# Mutating a nanobody against a Thiorhodovibrio tetratricopeptide repeat protein

Target sequence: MQESEVKTLVDFDGVLRIAQLELPADDYAMILDADAGAPEAECEFGLWLLENGRETLAVEWLQRAAHAGVADAMQWLGKLYARGEGVEQDEAQATEWIKQAAAHGHPIAQRQVAELGL

Starting nanobody (VHH): QVQLQESGGGLVQAGGSLKLSCTASGLTKTTYTLGWFRQIARKKREFVASISTYFGDTNYLDSVKGRFIISRDDAKNTLYLQMNSLKPEDTAVYYCAAMRLSSNTEDPSNYRYWGQGTQVTVSS

The two are predicted to dock like this:
């Protein structure tokens, strides 16, 4: 699989970096699953993009996963909006994403909601 | 290829302290979340603490918050758990574990790599 398929999935900078770098087999598999629309893989790919300095693209992929119901992605979006990483800082949006994660059963987000009286 | 090895377990009196270590090999740079779990006989593994490698965010089981401190030394690829004010109910086998970067760090089913465990026994 399918280096050419990976090249099709990410924005231009992401595709070039993947095509020019050797990736562990697990990273290739995760990226292919994200392209296929697997929501948990979309979240994992978003987090991988954060690790590789692609914050704006990471937010896009985390938003895909969050809209597909992945509570982990919602909780991360809350952190990113609170800190202004990959998006302009927005405390109201950060709070809304944390509430959504809690509503989807995320235990860390549920404690955050309880502690903050949301 | 990822291998995790715990050390530092043992017998300690209630109120005492113990520091666990977990040496990791084969982890790629900052792509993993690291955690500690514990297991009392015949029970499911219980989340204790985790640390994210991206923001350095920590998370703790409520009953250990304020008593246990998770930390890491990236240069040594070593995860630590400082356990203070130990209670008999902290007696368990403690496991270190690793998963890809994720925010759902309390679910043991998300952790791909596990150490062999180290026994911690707290006597009254």
């Amino acid at each position: 699989m399918q280096e050419s398929e990976v090249k099709t999935l990410v924005d231009f900078d992401g595709v070039l970096r993947i095509a020019q770098l050797e990736l562990p087999a697990d990273d290739y598999a995760m990226i292919l699953d994200a392209d296929a629309g697997a929501p948990e893989a979309e979240c994992e790919f978003g987090l991988w993009l954060l690790e590789n300095g692609r914050e704006t693209l990471a937010v896009e992929w985390l938003q895909r996963a969050a809209h597909a119901g992945v509570a982990d992605a919602m909780q991360w979006l809350g952190k990113l909006y609170a800190r202004g990483e990959g998006v302009e800082q927005d405390e109201a949006q950060a709070t809304e994403w944390i509430k959504q994660a809690a509503a989807h059963g995320h235990p860390i987000a549920q404690r955050q909601v309880a502690e903050l009286g949301l | 290829q990822v291998q995790l090895q715990e050390s530092g377990g043992g017998l300690v009196q209630a109120g005492g302290s113990l520091k666990l270590s977990c040496t990791a090999s084969g982890l790629t740079k900052t792509t993993y979340t690291l955690g500690w779990f514990r297991q009392i006989a015949r029970k499911k593994r219980e989340f204790v603490a985790s640390i994210s490698t991206y923001f350095g965010d920590t998370n703790y089981l409520d009953s250990v918050k304020g008593r246990f401190i998770i930390s890491r030394d990236d240069a040594k690829n070593t995860l630590y758990l400082q356990m203070n004010s130990l209670k008999p109910e902290d007696t368990a086998v403690y496991y270190c574990a690793a998963m890809r970067l994720s925010s759902n760090t309390e679910d043991p089913s998300n952790y791909r790599y596990w150490g062999q465990g180290t026994q911690v026994t707290v006597s009254s």

The site is mostly helical. It combines the target's acidic Asp27, Glu51 and Asp72, a hydrophobic patch around Leu47, Leu50 and Trp76, the basic Lys79 and Arg83, and a stretch from His106 to Arg111. Numbering runs sequentially along each chain rather than by an antibody scheme. All structures and outcomes here are computed predictions, and none has been tested experimentally.

## 1. N59Q

The binder's Asn59, in CDR2, rests against target Ile108 and hydrogen-bonds to Arg111. Under N59Q, predicted binding is essentially unaffected, so the starting design remains the running best. Glutamine keeps both contacts, probably because it offers the same amide on a slightly longer arm.

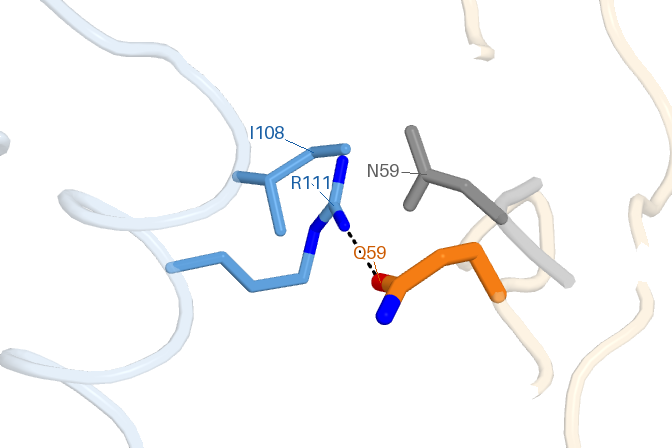
N59Q beside target Ile108 and Arg111, with the old side chain in gray, the new one in orange and target residues in blue. Dashes in these pictures mark polar contacts in a single prediction; the description keeps to bonds found in a majority of the models.

## 2. N59W

This candidate replaces the same amide, next to target Ile108 and Arg111, with a large aromatic ring. Swap in N59W and the binder is predicted to bind much like the running best. Tryptophan lies against Arg111 but gives up the hydrogen bond and the Ile108 contact. The position seems permissive, and Asn59 stays.

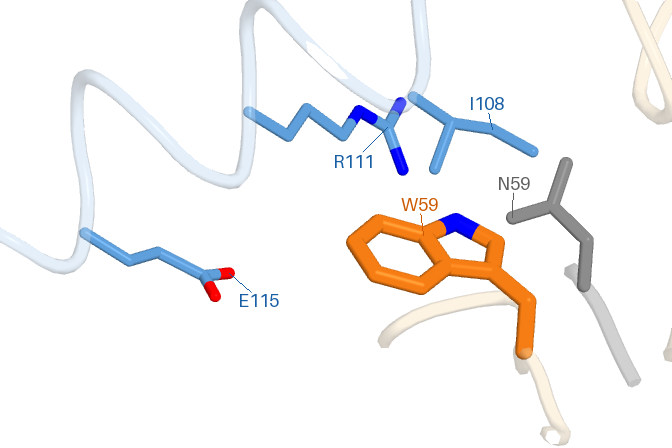
N59W with target Ile108, Arg111 and Glu115.

## 3. K29R+N104Y+T105Y

The binder's Lys29, in CDR1, has no lasting target contact. In CDR3, Asn104 hydrogen-bonds through its backbone to target Asp72, and Thr105 only grazes Ile108. Think of K29R+N104Y+T105Y as a large upgrade to predicted binding; it becomes the running best.

Arg29 forms salt bridges with target Asp27 and Glu51. Tyr104 lies against Asp72, His106 and Pro107, and Tyr105 against Ile108. Better charge pairing and more buried surface could both contribute, but this candidate cannot divide the credit.

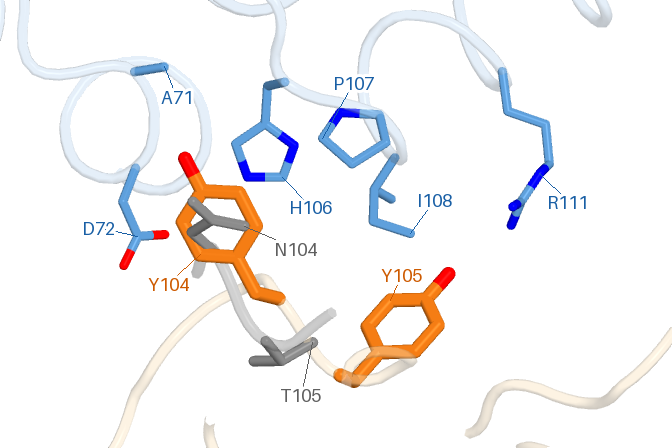
N104Y+T105Y with target Asp72, His106, Pro107 and Ile108.

## 4. R29Q+Y104G+Y105F

These mutations alter the arginine paired with target Asp27 and Glu51, and the tyrosines covering Asp72 and His106 to Ile108. The binder with R29Q+Y104G+Y105F is predicted to fall far short of the running best, and is dropped. Gln29 only brushes Glu51 and Gly104 makes no stable contact, while Phe105 still meets Ile108. The losses at 29 and 104 are the likelier causes, though neither is isolated.

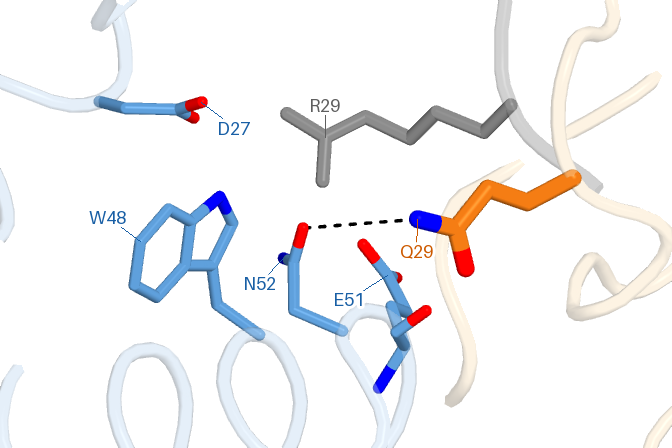
R29Q with target Asp27, Trp48 and Glu51.

## 5. Y54R+R100I+Y104S

The binder's Tyr54 contacts target Leu50, Trp76 and Glu85, Arg100 pairs with Asp27, and Tyr104 covers Asp72, His106 and Pro107. Under Y54R+R100I+Y104S, predicted binding is far worse, and the candidate is discarded. No reliable bound arrangement emerges, so new contacts cannot be assigned. Removing two rings and a salt bridge together may simply take away too much.

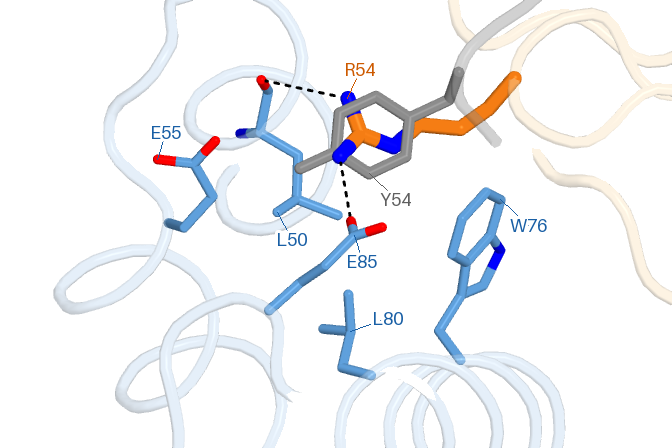
Y54R with target Leu50, Trp76 and Glu85.

## 6. Y105M

The binder's Tyr105 sits against target Ile108. Swap in Y105M and the design ends up a weaker binder in the prediction, so tyrosine stays. Methionine still reaches Ile108, and the contacts alone do not explain the decline. A rigid, flat ring may cover that side chain better than a flexible chain does.

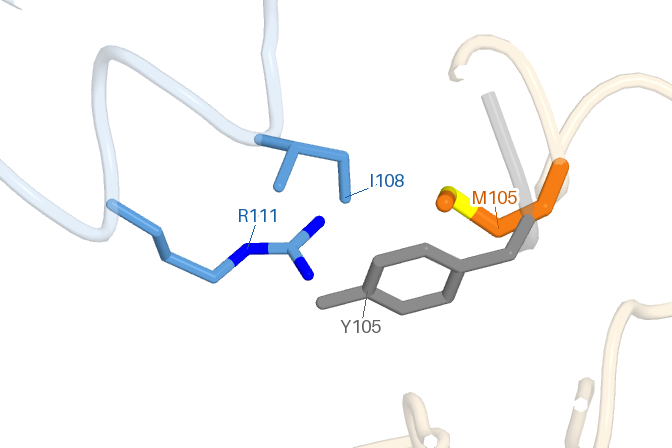
Y105M with target Ile108 and Arg111.

## 7. T31S

Thr31, in the binder's CDR1, touches target Glu51. Think of T31S as an upgrade to predicted binding; it is carried forward. Serine keeps the contact, while the binder's Thr30 gains a backbone hydrogen bond to Glu51. Binder Tyr54 trades Trp76 for Glu51, and Asp57 loses its salt bridge to Arg83. Removing a methyl group plausibly lets CDR1 settle more closely around the glutamate.

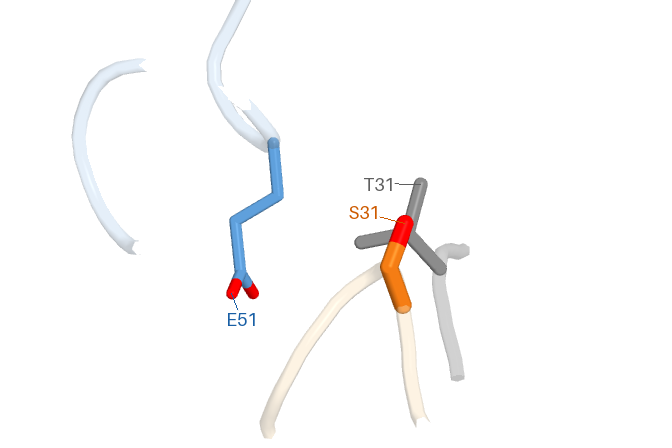
T31S with target Glu51.

## 8. Y104N

This mutation returns the binder's Tyr104, which covers target Asp72, His106 and Pro107, to its original asparagine. The binder with Y104N is predicted to underperform the running best by a wide margin, so Tyr104 is kept. Asparagine hardly reaches those residues, and the new Glu51 contacts of binder Thr30 and Tyr54 disappear. Position 104 matters on its own here, perhaps because contact with this patch steadies the wider interface.

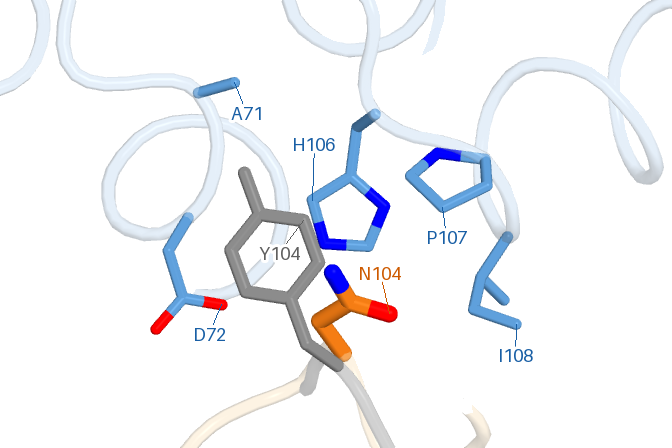
Y104N with target Asp72, His106 and Pro107.

## 9. F55D

The binder's Phe55, in CDR2, lies against target Trp76, Lys79, Arg83 and Glu85. Under F55D, predicted binding is about the same, and the mutation is not adopted. Aspartate forms salt bridges with Lys79 and Arg83, and binder Tyr54 regains Trp76. Charge pairing apparently makes up for the lost ring at this basic edge of the site.

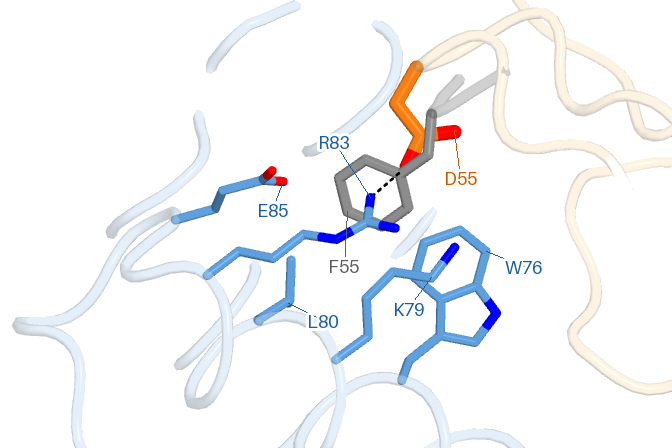
F55D with target Trp76, Lys79, Arg83 and Glu85.

## 10. S52E

Ser52, in the binder's CDR2, makes only glancing contact with target Trp76. Swap in S52E and the design ends up a stronger predicted binder, becoming the running best. Glutamate lies against Trp76, binder Asp57 recovers its salt bridge to Arg83, and Arg100 gains one to Asp26. Glu52 forms no salt bridge itself, so the benefit may come from its longer reach and these shifts elsewhere.

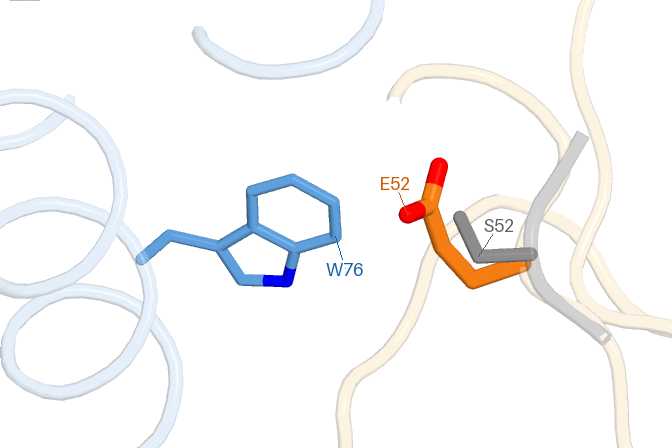
S52E with target Trp76.

## 11. Y104E

Here an acid replaces the binder's Tyr104 over target Asp72, His106 and Pro107. Think of Y104E as neutral for predicted binding; the running best is unchanged. Glutamate keeps contact with Asp72 and His106, despite bringing its negative charge close to Asp72. Its length may preserve enough contact, and a ring is evidently not essential in this background.

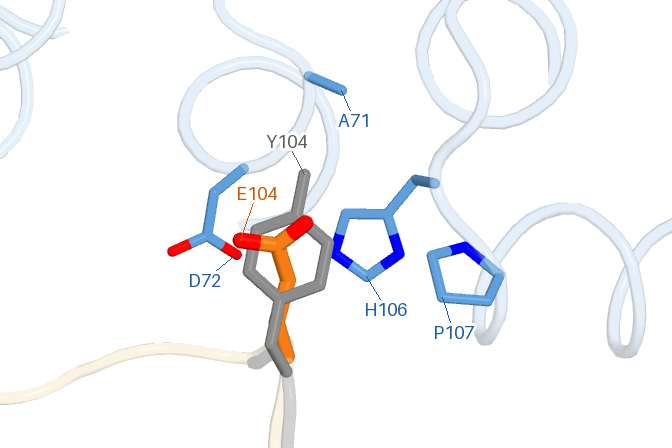
Y104E with target Asp72, His106 and Pro107.

## 12. T30S

The binder's Thr30 hydrogen-bonds to target Glu51 through both backbone and side chain. The binder with T30S is predicted to match the running best, and Thr30 is retained. Serine reproduces the same bonds, suggesting that the hydroxyl and backbone do the work while the methyl adds little.

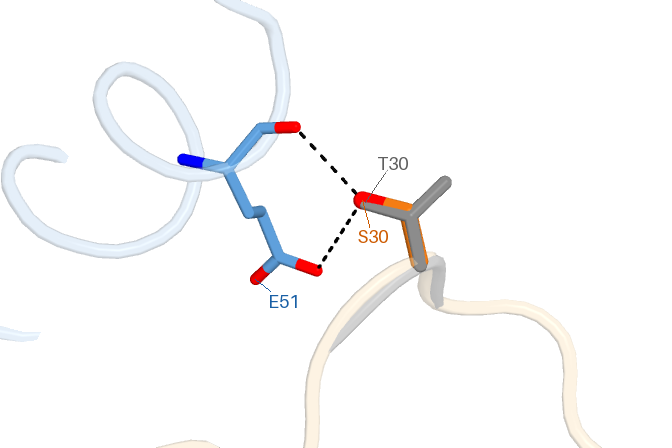
T30S with target Glu51.

## 13. L101M

Leu101, in the binder's CDR3, nestles against target Leu47 and Trp76. Under L101M, predicted binding hardly changes, so leucine stays. Methionine touches the same residues, and this hydrophobic patch seems to accept either of these similarly sized nonpolar side chains.

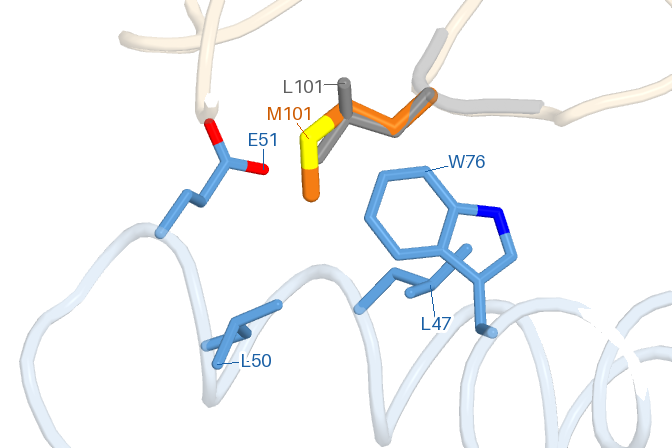
L101M with target Leu47, Leu50, Glu51 and Trp76.

## 14. Y104D

This candidate puts a shorter acid in place of the binder's Tyr104, against target Asp72, His106 and Pro107. Swap in Y104D and predicted binding stays level with the running best, which is retained. Aspartate contacts only Pro107, while binder Ser103 gains contacts with Gln75 and Trp76.

The contacts do not explain why aspartate is tolerated when the similarly sized asparagine fares so poorly. Charge may matter, but so may the background, since both acids are tried with Glu52 present and asparagine without it.

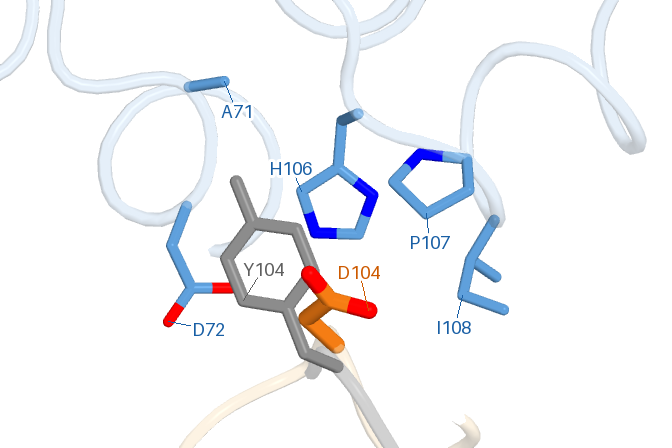
Y104D with target Asp72, His106 and Pro107.

## 15. Y54L+F55I+D57E

The binder's Tyr54 touches target Leu50 and Glu51 and hydrogen-bonds to Glu85. Phe55 contacts Trp76, Leu80, Arg83 and Glu85, and Asp57 pairs with Lys79 and Arg83. Think of Y54L+F55I+D57E as a downgrade to predicted binding; it is set aside. Leu54 keeps only Leu50, Ile55 only Trp76 and Arg83, and Glu57 only Lys79. The thinner CDR2 interface probably accounts for the decline, though no single mutation can be blamed.

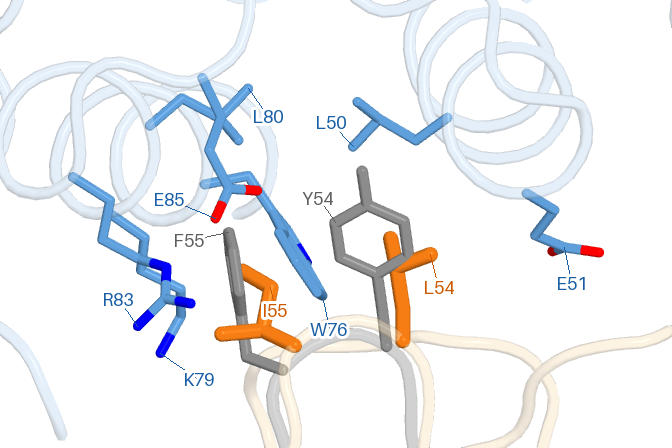
Y54L+F55I with target Leu50, Trp76, Arg83 and Glu85.

## 16. Y54F

This mutation removes the hydroxyl from the binder's Tyr54, which contacts target Leu50 and Glu51 and hydrogen-bonds to Glu85. The binder with Y54F is predicted to match the running best, and tyrosine stays. Phenylalanine touches all three residues without the hydrogen bond, so the ring appears to matter more than the hydroxyl.

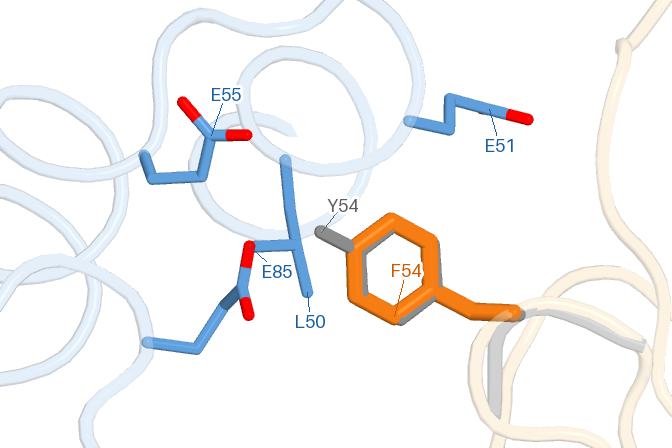
Y54F with target Leu50, Glu51 and Glu85.

## The resulting design

The best design overall is candidate 10, carrying K29R+T31S+S52E+N104Y+T105Y. It has a confidently modelled interface and is predicted to bind far better than the starting nanobody.

Final sequence: QVQLQESGGGLVQAGGSLKLSCTASGLTRTSYTLGWFRQIARKKREFVASIETYFGDTNYLDSVKGRFIISRDDAKNTLYLQMNSLKPEDTAVYYCAAMRLSSYYEDPSNYRYWGQGTQVTVSS

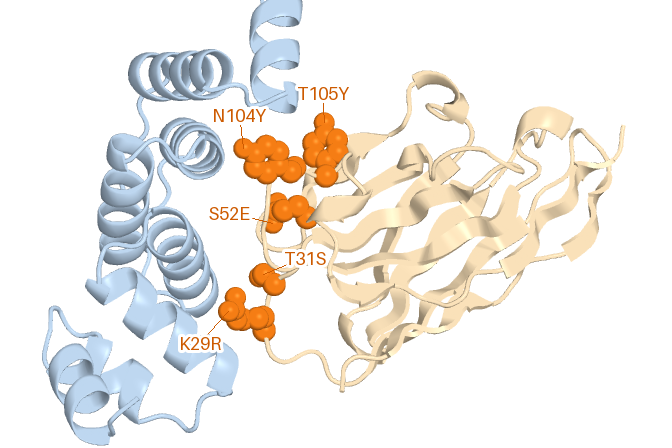
The final complex, with the target in pale blue, the binder in pale orange and side chains that differ from the start as orange spheres.

## What the target wants from a binder

The predictions favor positive charge facing the target's acidic region. In the final design, binder Arg29 pairs with Asp27, Glu44 and Glu51, and Arg100 with Asp26 and Glu44, although neither arginine is varied alone. Around target Glu51, small hydroxyl residues fit: threonine or serine at binder position 30, and preferably serine at 31.

Across the target's Leu47, Leu50 and Trp76 patch, the favored designs have leucine or methionine at binder position 101, an aromatic ring at 54, and glutamate rather than serine at 52. Target Lys79 and Arg83 pair with binder Asp57 and accept phenylalanine or aspartate at 55. Position 59 tolerates varied side chains.

Over target Asp72 and His106 to Ile108, the predictions favor tyrosines at binder positions 104 and 105, with either acid an equal alternative at 104 in the final background. They argue against asparagine at 104 and methionine at 105. Glycine or serine at 104 and the replacement of both CDR2 rings with aliphatic side chains also look risky, though these appear only in combined mutations.